# Designing a minibinder for a Roseateles cupredoxin domain protein

The target is a cupredoxin domain-containing protein from unclassified Roseateles, possibly a single domain of it: MTMMMKRRTVLPLVAGLLAAGLTRAQPAPRVIEITAQRFRFTPRVIPLKAGEHVLLKITALDFPHGFFVPDFDKRVDLVPGRAVEFALTAPGPGKLHFLCDNFCGEGHEGMDGYFEVAKA

The starting design is a helical minibinder of 93 residues: GPLEEIRRAFEAASPEARELIREYVEYFVEEGKRHPEFLADAEEVERILAAHPEGATEEFLEAILAEFAAHGEDSPFLQKMQRDMLAILEANQ

The two are predicted to dock like this:
């Protein structure tokens, strides 16, 4: 007599809790405007609190640049004439660096900044 | 096509937008020279810059477009330059 080892009776309750958690409303993210132009981001240092949800709106003022956050392995291309959106959640306290990359994560010297993440 | 779109936008562009194109090309060449895989392409565009010292002229643009036509399909460096030049011109219409 072969015993079946399937966990069928637990899945509905776990799925319900996960679905409820996934649909919980989140506070609107803080919008932070950043400009990029040859050799600088403005602002260069951006204060955050740990766990904070932010939406960056990043505009190139001169010509296209990259915006890369190495710790997240996340980048976007910036274009002149409109803001590009970059969503993030602040990690634990410390510096979270960002830099300009022209070639997929290959930053160019002197065009960088960081988020200064404080305790929540 | 894509090269004719750039030519038309440049011909319609203000002197300031044309100069921004040249400033961008100078910038991108210096970035490319820092990468061995792009050095040959960057040096060829640098020679075009040197051959056209008078600024962001139509003759300068035609030399750049000729380089795109000759080598663009096989060069990620030139492909990005082409996309960026159009983006600059479109933003400055």
């Amino acid at each position: 007599m072969t015993m079946m080892m399937k966990r069928r009776t637990v899945l509905p309750l776990v799925a319900g809790l996960l679905a409820a958690g996934l649909t919980r409303a989140q506070p609107a993210p803080r919008v932070i405007e950043i400009t990029a132009q040859r050799f600088r981001f403005t602002p260069r240092v951006i204060p955050l609190k740990a766990g904070e949800h932010v939406l960056l709106k990043i505009t190139a003022l001169d010509f296209p640049h990259g915006f890369f956050v190495p710790d997240f392995d996340k980048r976007v291309d910036l274009v002149p004439g409109r803001a590009v959106e970059f969503a993030l959640t602040a990690p634990g306290p410390g510096k979270l660096h960002f830099l300009c990359d022209n070639f997929c994560g290959e930053g160019h010297e002197g065009m960088d900044g960081y988020f200064e993440v404080a305790k929540a | 096509g894509p090269l004719e779109e750039i030519r038309r936008a440049f011909e319609a562009a203000s002197p300031e937008a044309r100069e921004l194109i040249r400033e961008y090309v100078e910038y991108f060449v210096e970035e490319g020279k820092r990468h061995p895989e792009f050095l040959a392409d960057a040096e060829e565009v640098e020679r075009i810059l040197a051959a056209h010292p008078e600024g962001a002229t139509e003759e300068f643009l035609e030399a750049i477009l000729a380089e795109f036509a000759a080598h663009g399909e096989d060069s990620p460096f030139l492909q990005k330059m082409q996309r960026d030049m159009l983006a600059i011109l479109e933003a400055n219409q």

The site consists mostly of target loops, which present R38, F39, D62 to P64, V79, P80, R82 and the stretch from N102 to H108, with R75 and D77 on a strand. The binder meets it mainly with helices 2 and 5. All structures and binding outcomes here are computed, not measured. Each trial makes swaps in the reference, the best design so far, which is initially the starting design.

## Trial 1

With F to W at position 28 and D to N at position 74, the binder is predicted to bind far less readily. In helix 2, F28 rests against the target's F103, while the binder's loop residue D74 has no lasting contact. The variant cannot be placed reliably on the target. Tryptophan may be too bulky here, but the paired swaps leave that uncertain.

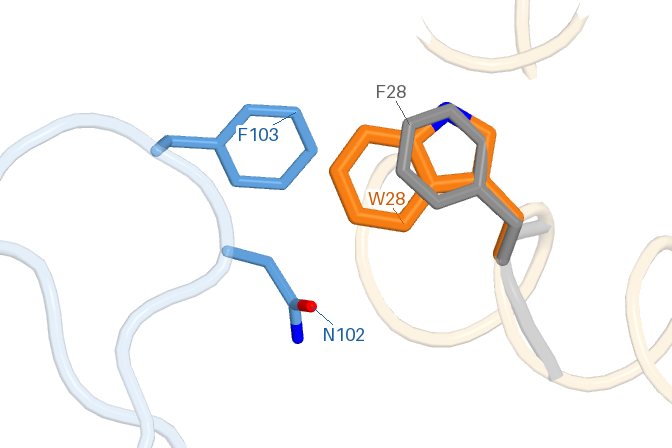
F to W at position 28, overlaid on the earlier pose near target N102 and F103, with the old side chain gray, the new orange and target residues blue. Throughout, dashed lines are the polar contacts of just the one model drawn; the discussion ignores those that don't recur across predictions.

## Trial 2

Swapping A to L at position 87 and I to T at position 88 strengthens predicted binding. Both sit in helix 5. A87 only grazes the target's P64 and P80, whereas L87 packs against P64. T88 keeps isoleucine's contact with target F63 but gives up P64. Leucine plausibly covers the nonpolar proline ring well, though neither swap is tested alone. Both enter the reference.

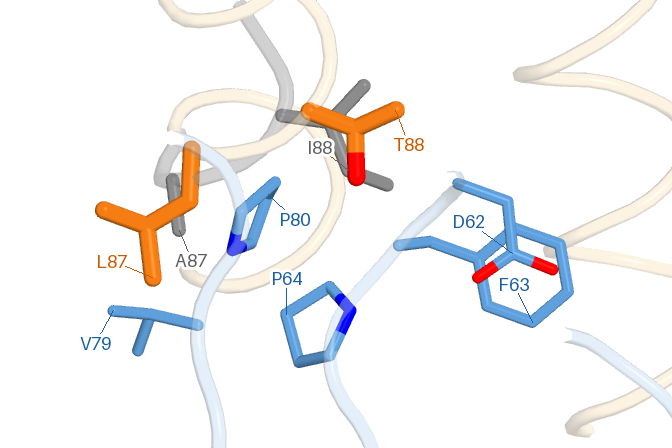
A to L at position 87 and I to T at position 88, with target F63, P64 and P80.

## Trial 3

E to L at position 23 with Y to F at position 27 is a large predicted regression. The binder's Y27 lies against target R38, F63, H65, N102 and H108, hydrogen bonding to H65 and N102. F27, lacking the hydroxyl, retains only R38 and F63, and L23 loses glutamate's faint contacts. The binder shifts, pulling its L20 and F28 off their partners. The hydroxyl may help hold helix 2 in place.

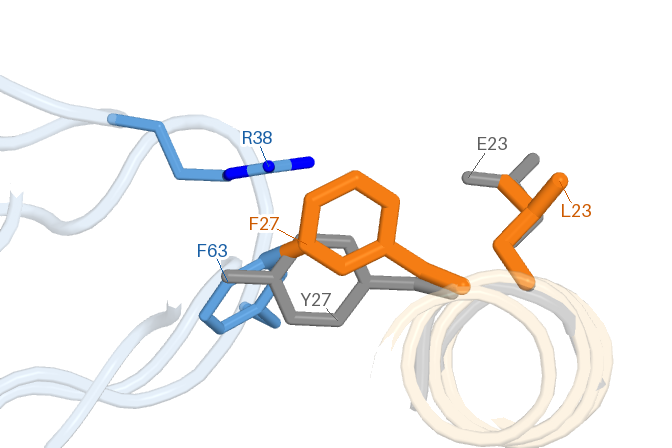
E to L at position 23 and Y to F at position 27 near target R38 and F63, with the old binder overlaid on the new pose.

## Trial 4

Given E to S at position 23 and Y to D at position 24, the binder is expected to bind much less readily. E23 only brushes the target, but Y24 leans on target F63. No dependable pose emerges. A likely cost is putting a short, charged side chain against an aromatic ring.

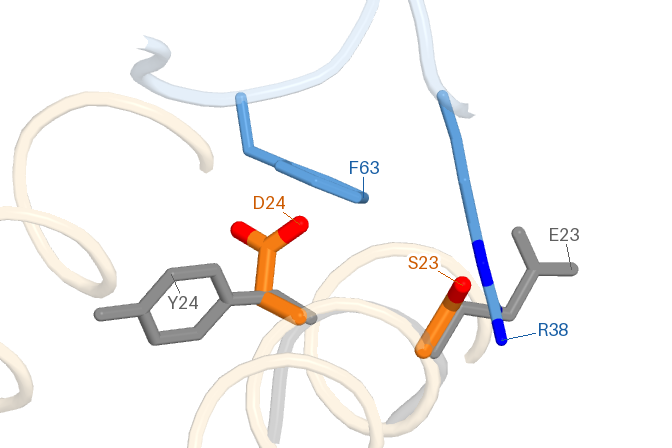
E to S at position 23 and Y to D at position 24, overlaid on the earlier pose near target R38 and F63.

## Trial 5

Swapping H to M at position 35 and A to M at position 91 renders the binder far weaker in the prediction. Its loop residue H35 contacts target F103 and E106, and A91 in helix 5 meets target P80. The variant's placement is uncertain. Methionine could forfeit histidine's polar character at one position or crowd the other.

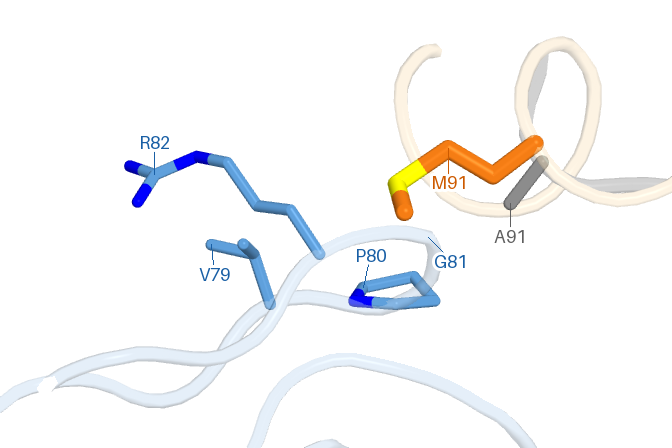
A to M at position 91, overlaid on the earlier pose near target V79, P80 and R82.

## Trial 6

Y to L at position 27 with E to K at position 31 is a predicted step down from the reference. L27 packs against target F39, F63 and H108 but cannot make tyrosine's hydrogen bonds. K31 touches target N102 in place of glutamate's hydrogen bond to H108. The binder's N92 gains a bond to the target's D62 backbone, apparently too little compensation.

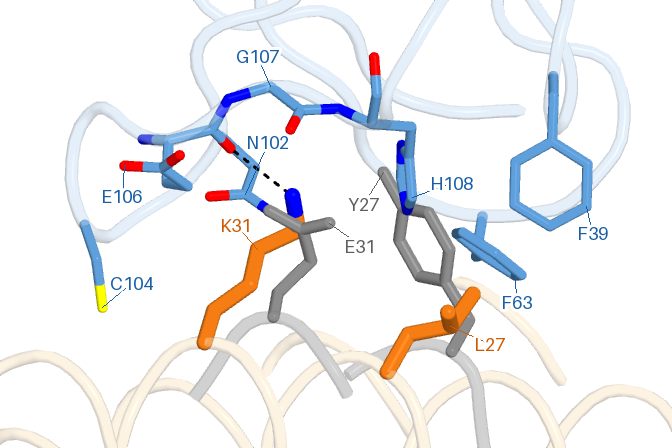
Y to L at position 27 and E to K at position 31, with target F39, F63, N102 and H108.

## Trial 7

With L to R at position 20 and Y to F at position 24, the binder is modelled to bind less readily. R20 still meets target D62 and F63, and F24 still meets F63. Elsewhere, the binder's K80 gains target F103 while its Y27 loses H108. These contacts do not clearly explain the decline.

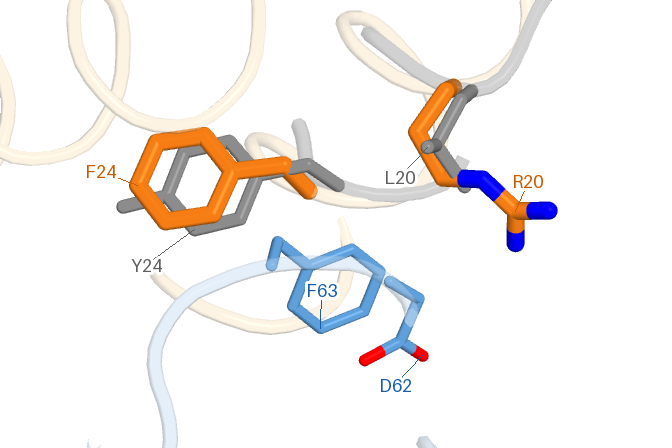
L to R at position 20 and Y to F at position 24, with target D62 and F63.

## Trial 8

Swapping E to D at position 31 and R to K at position 83 sharply weakens predicted binding. D31 loses the hydrogen bond to target H108 and only skims R38 and G105. K83 brushes target D77 and N102, where arginine had no stable contact. The binder moves, and its L20 leaves target D62 and F63. Aspartate keeps the charge but may lack the reach.

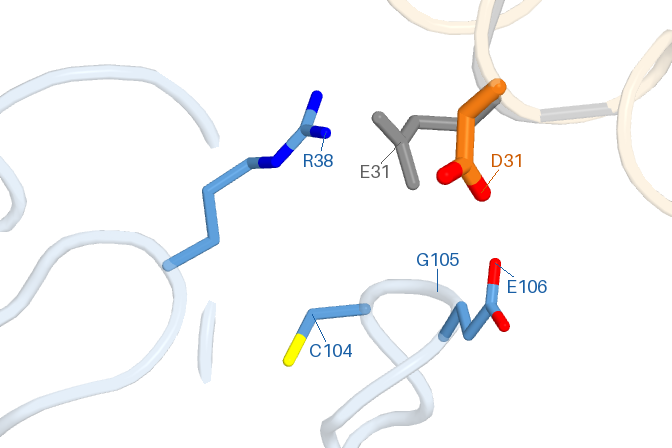
E to D at position 31 near target R38, G105 and E106, with the old binder overlaid on the new pose.

## Trial 9

Y to N at position 24 with F to A at position 38 falls far below the reference in the prediction. The binder's Y24 covers target F63, and its F38, in helix 3, covers target F103. The variant has no trustworthy pose, plausibly because small side chains cannot replace this ring-to-ring packing.

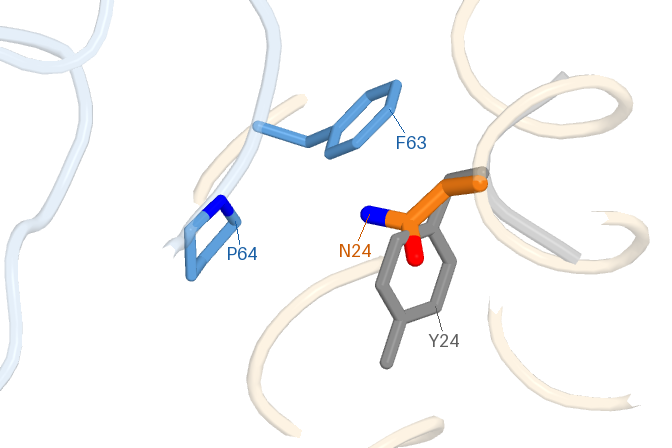
Y to N at position 24, overlaid on the earlier pose near target F63 and P64.

## Trial 10

Carrying R to K at position 34 and T to N at position 88, the binder is predicted to bind much less readily. R34 hydrogen bonds to the target's G107 backbone, and T88 sits against target F63. The variant cannot be positioned with confidence. Lysine's shorter reach or the loss of threonine's methyl group could be responsible.

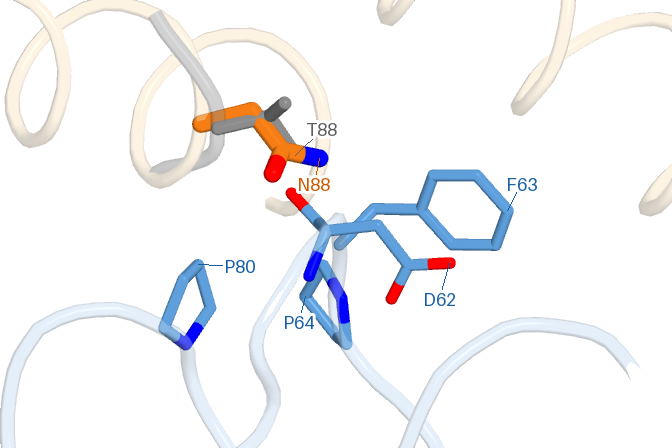
T to N at position 88, overlaid on the earlier pose near target F63 and P64.

## Trial 11

Swapping E to V at position 23 and E to D at position 31 leaves expected binding far weaker. E23 only grazes target R38 and F63, while E31 hydrogen bonds to H108. No reliable pose results. Aspartate may again be too short, though valine is also a poorer helix former than glutamate.

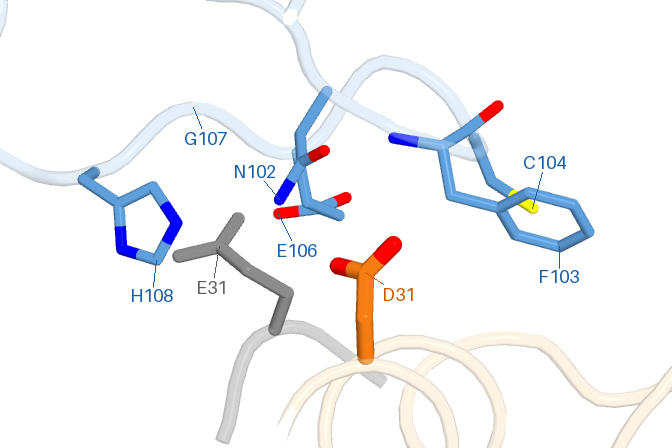
E to D at position 31, with target N102, E106 and H108.

## Trial 12

H to G at position 71 with N to D at position 92 is a predicted improvement on the reference. Position 71, in helix 4, stays clear of the target, and D92 loses asparagine's faint touch on target D62. The pose shifts: the binder's L20 trades target D62 for P80, Y27 exchanges its hydrogen bond to H65 for one to the C104 backbone, and F28 gains C104. Repulsion between the aspartates might encourage the move, but the contacts do not establish a cause. Both swaps enter the reference.

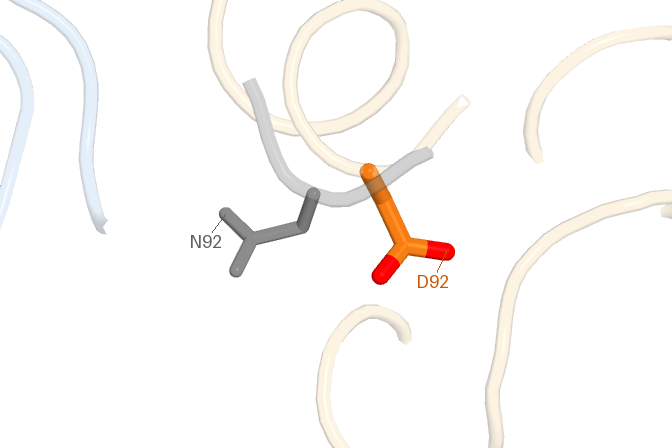
N to D at position 92, with the old binder overlaid on the new pose and no target residue close enough to draw.

## Trial 13

With E to N at position 31 and E to R at position 67, the binder is computed to bind far less readily. In the new reference, E31 lies against target G105 and hydrogen bonds to the E106 backbone. N31 makes only glancing contacts, while the binder's F28 loses target C104 and its R34 loses E106. Position 67, in helix 4, stays off the interface, so the lost hold on this loop is the more visible explanation.

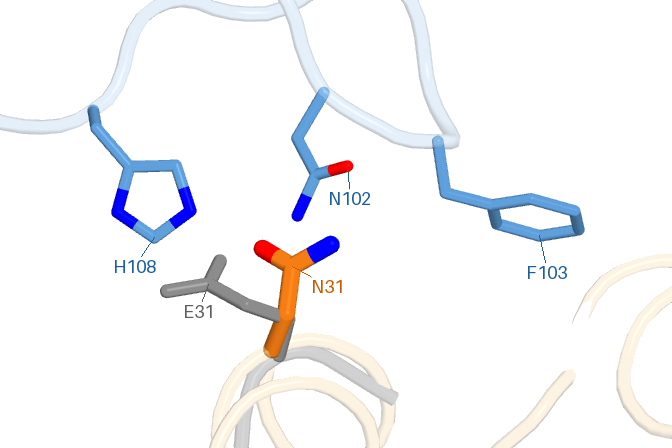
E to N at position 31 near target N102, F103 and H108, with the old binder overlaid on the new pose.

## Trial 14

Swapping F to W at position 28 and E to N at position 31 weakens predicted binding. W28 keeps target F103 but loses C104. N31 merely skims the same loop, without glutamate's backbone hydrogen bond, and the binder's R34 again leaves target E106. Either swap could loosen the fit.

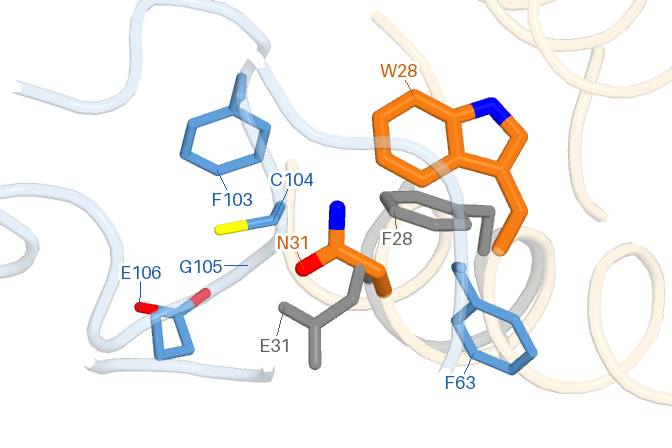
F to W at position 28 and E to N at position 31, with target F103 through E106.

## Trial 15

F to W at position 28 with E to R at position 67 is a predicted regression. W28 again holds target F103 without C104, and R67 makes no lasting contact. The larger ring may fit this loop less well, although an indirect effect of the charge reversal remains possible.

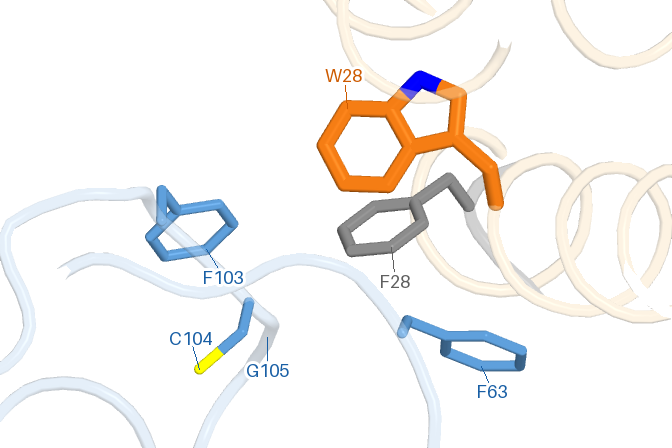
F to W at position 28, with target F63, F103, C104 and G105.

## Trial 16

Given P to M at position 2 and F to W at position 28, the binder is expected to bind far less readily. Position 2, in helix 1, is off the interface. W28 keeps target F103 and C104 and adds F63 and G105, but the binder's L20 loses F63 and its E31 loses G105. Tryptophan may gain its contacts at its neighbors' expense.

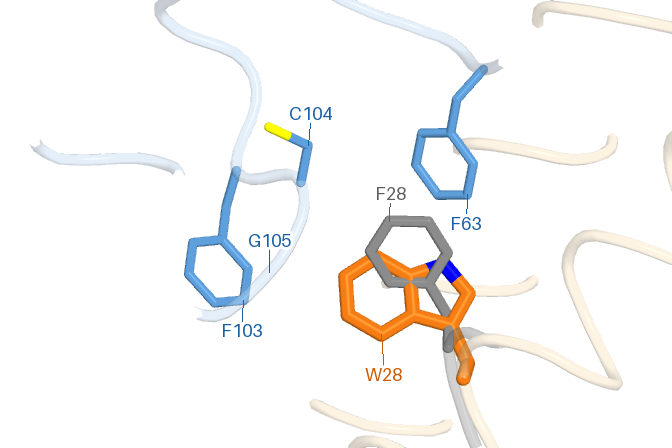
F to W at position 28, beside target F63, F103, C104 and G105.

## Trial 17

Swapping E to Q at position 31 and R to Q at position 83 greatly weakens modelled binding. Q31 meets target F103 and H108 instead of G105 and the E106 backbone. Q83 loses arginine's salt bridge to target D77, along with its unfavorable proximity to R75. The pose shifts, and the binder's Y27 and F28 leave target C104. Either lost charge could matter.

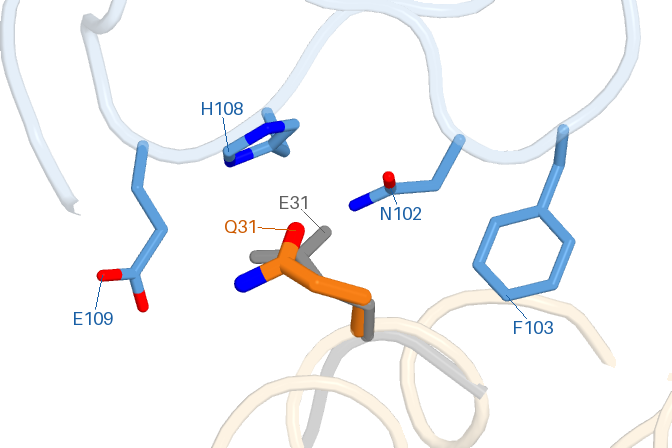
E to Q at position 31 near target F103 and H108, with the old binder overlaid on the new pose.

## Trial 18

E to R at position 31 with L to M at position 87 is a large predicted step backward. R31 rests on target F103 without glutamate's backbone hydrogen bond. M87 keeps target P64 and V79 but loses D77. The binder shifts, its L20 leaving target P80 and its Y27 and F28 leaving C104. This resembles the previous trial, suggesting that glutamate helps maintain the pose.

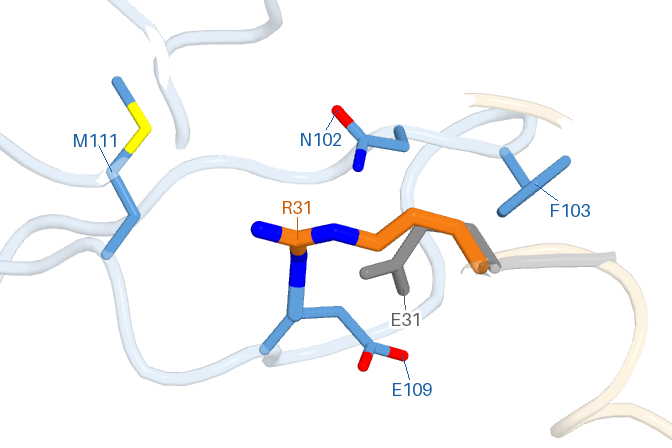
E to R at position 31 near target N102 and F103, with the old binder overlaid on the new pose.

## What this target wants from a binder

The best design comes from trial 12 and carries A to L at position 87, I to T at position 88, H to G at position 71 and N to D at position 92. Its interface is modelled with confidence, and it is predicted to bind far better than the starting design: GPLEEIRRAFEAASPEARELIREYVEYFVEEGKRHPEFLADAEEVERILAAHPEGATEEFLEAILAEFAAGGEDSPFLQKMQRDMLLTLEADQ

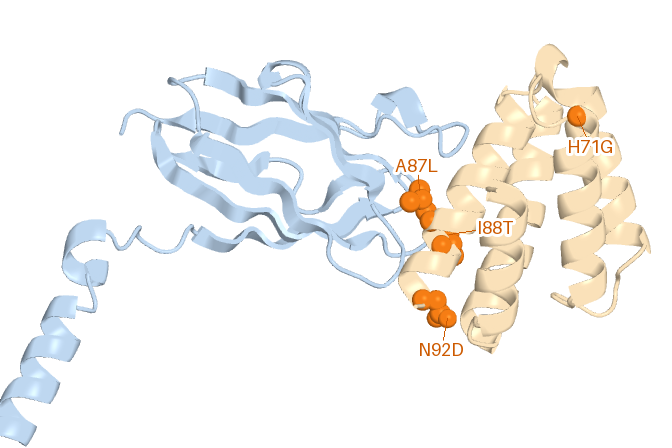
The final complex, with the target pale blue, the binder pale orange and side chains that differ from the start as orange spheres.

Since every trial pairs swaps, preferences at single positions are inferences. On helix 2, the predictions favor nonpolar L20 and aromatic Y24 against target F63, with Y27 adding both ring packing and a hydrogen bond to the C104 backbone. They favor phenylalanine at 28 against target F103 and C104, and glutamate at 31 to reach the E106 backbone, with the binder's R34 alongside.

On helix 5, they favor leucine at 87 across target P64, D77 and V79, with a small A91 beside V79. Polar residues complete this face: the binder's K80 and D84 hydrogen bond to target N102, and its R83 pairs with D77.

The predictions argue against tryptophan at 28, small polar residues at 24, losing the hydroxyl at 27, and shortening, neutralizing or reversing the charge of the glutamate at 31.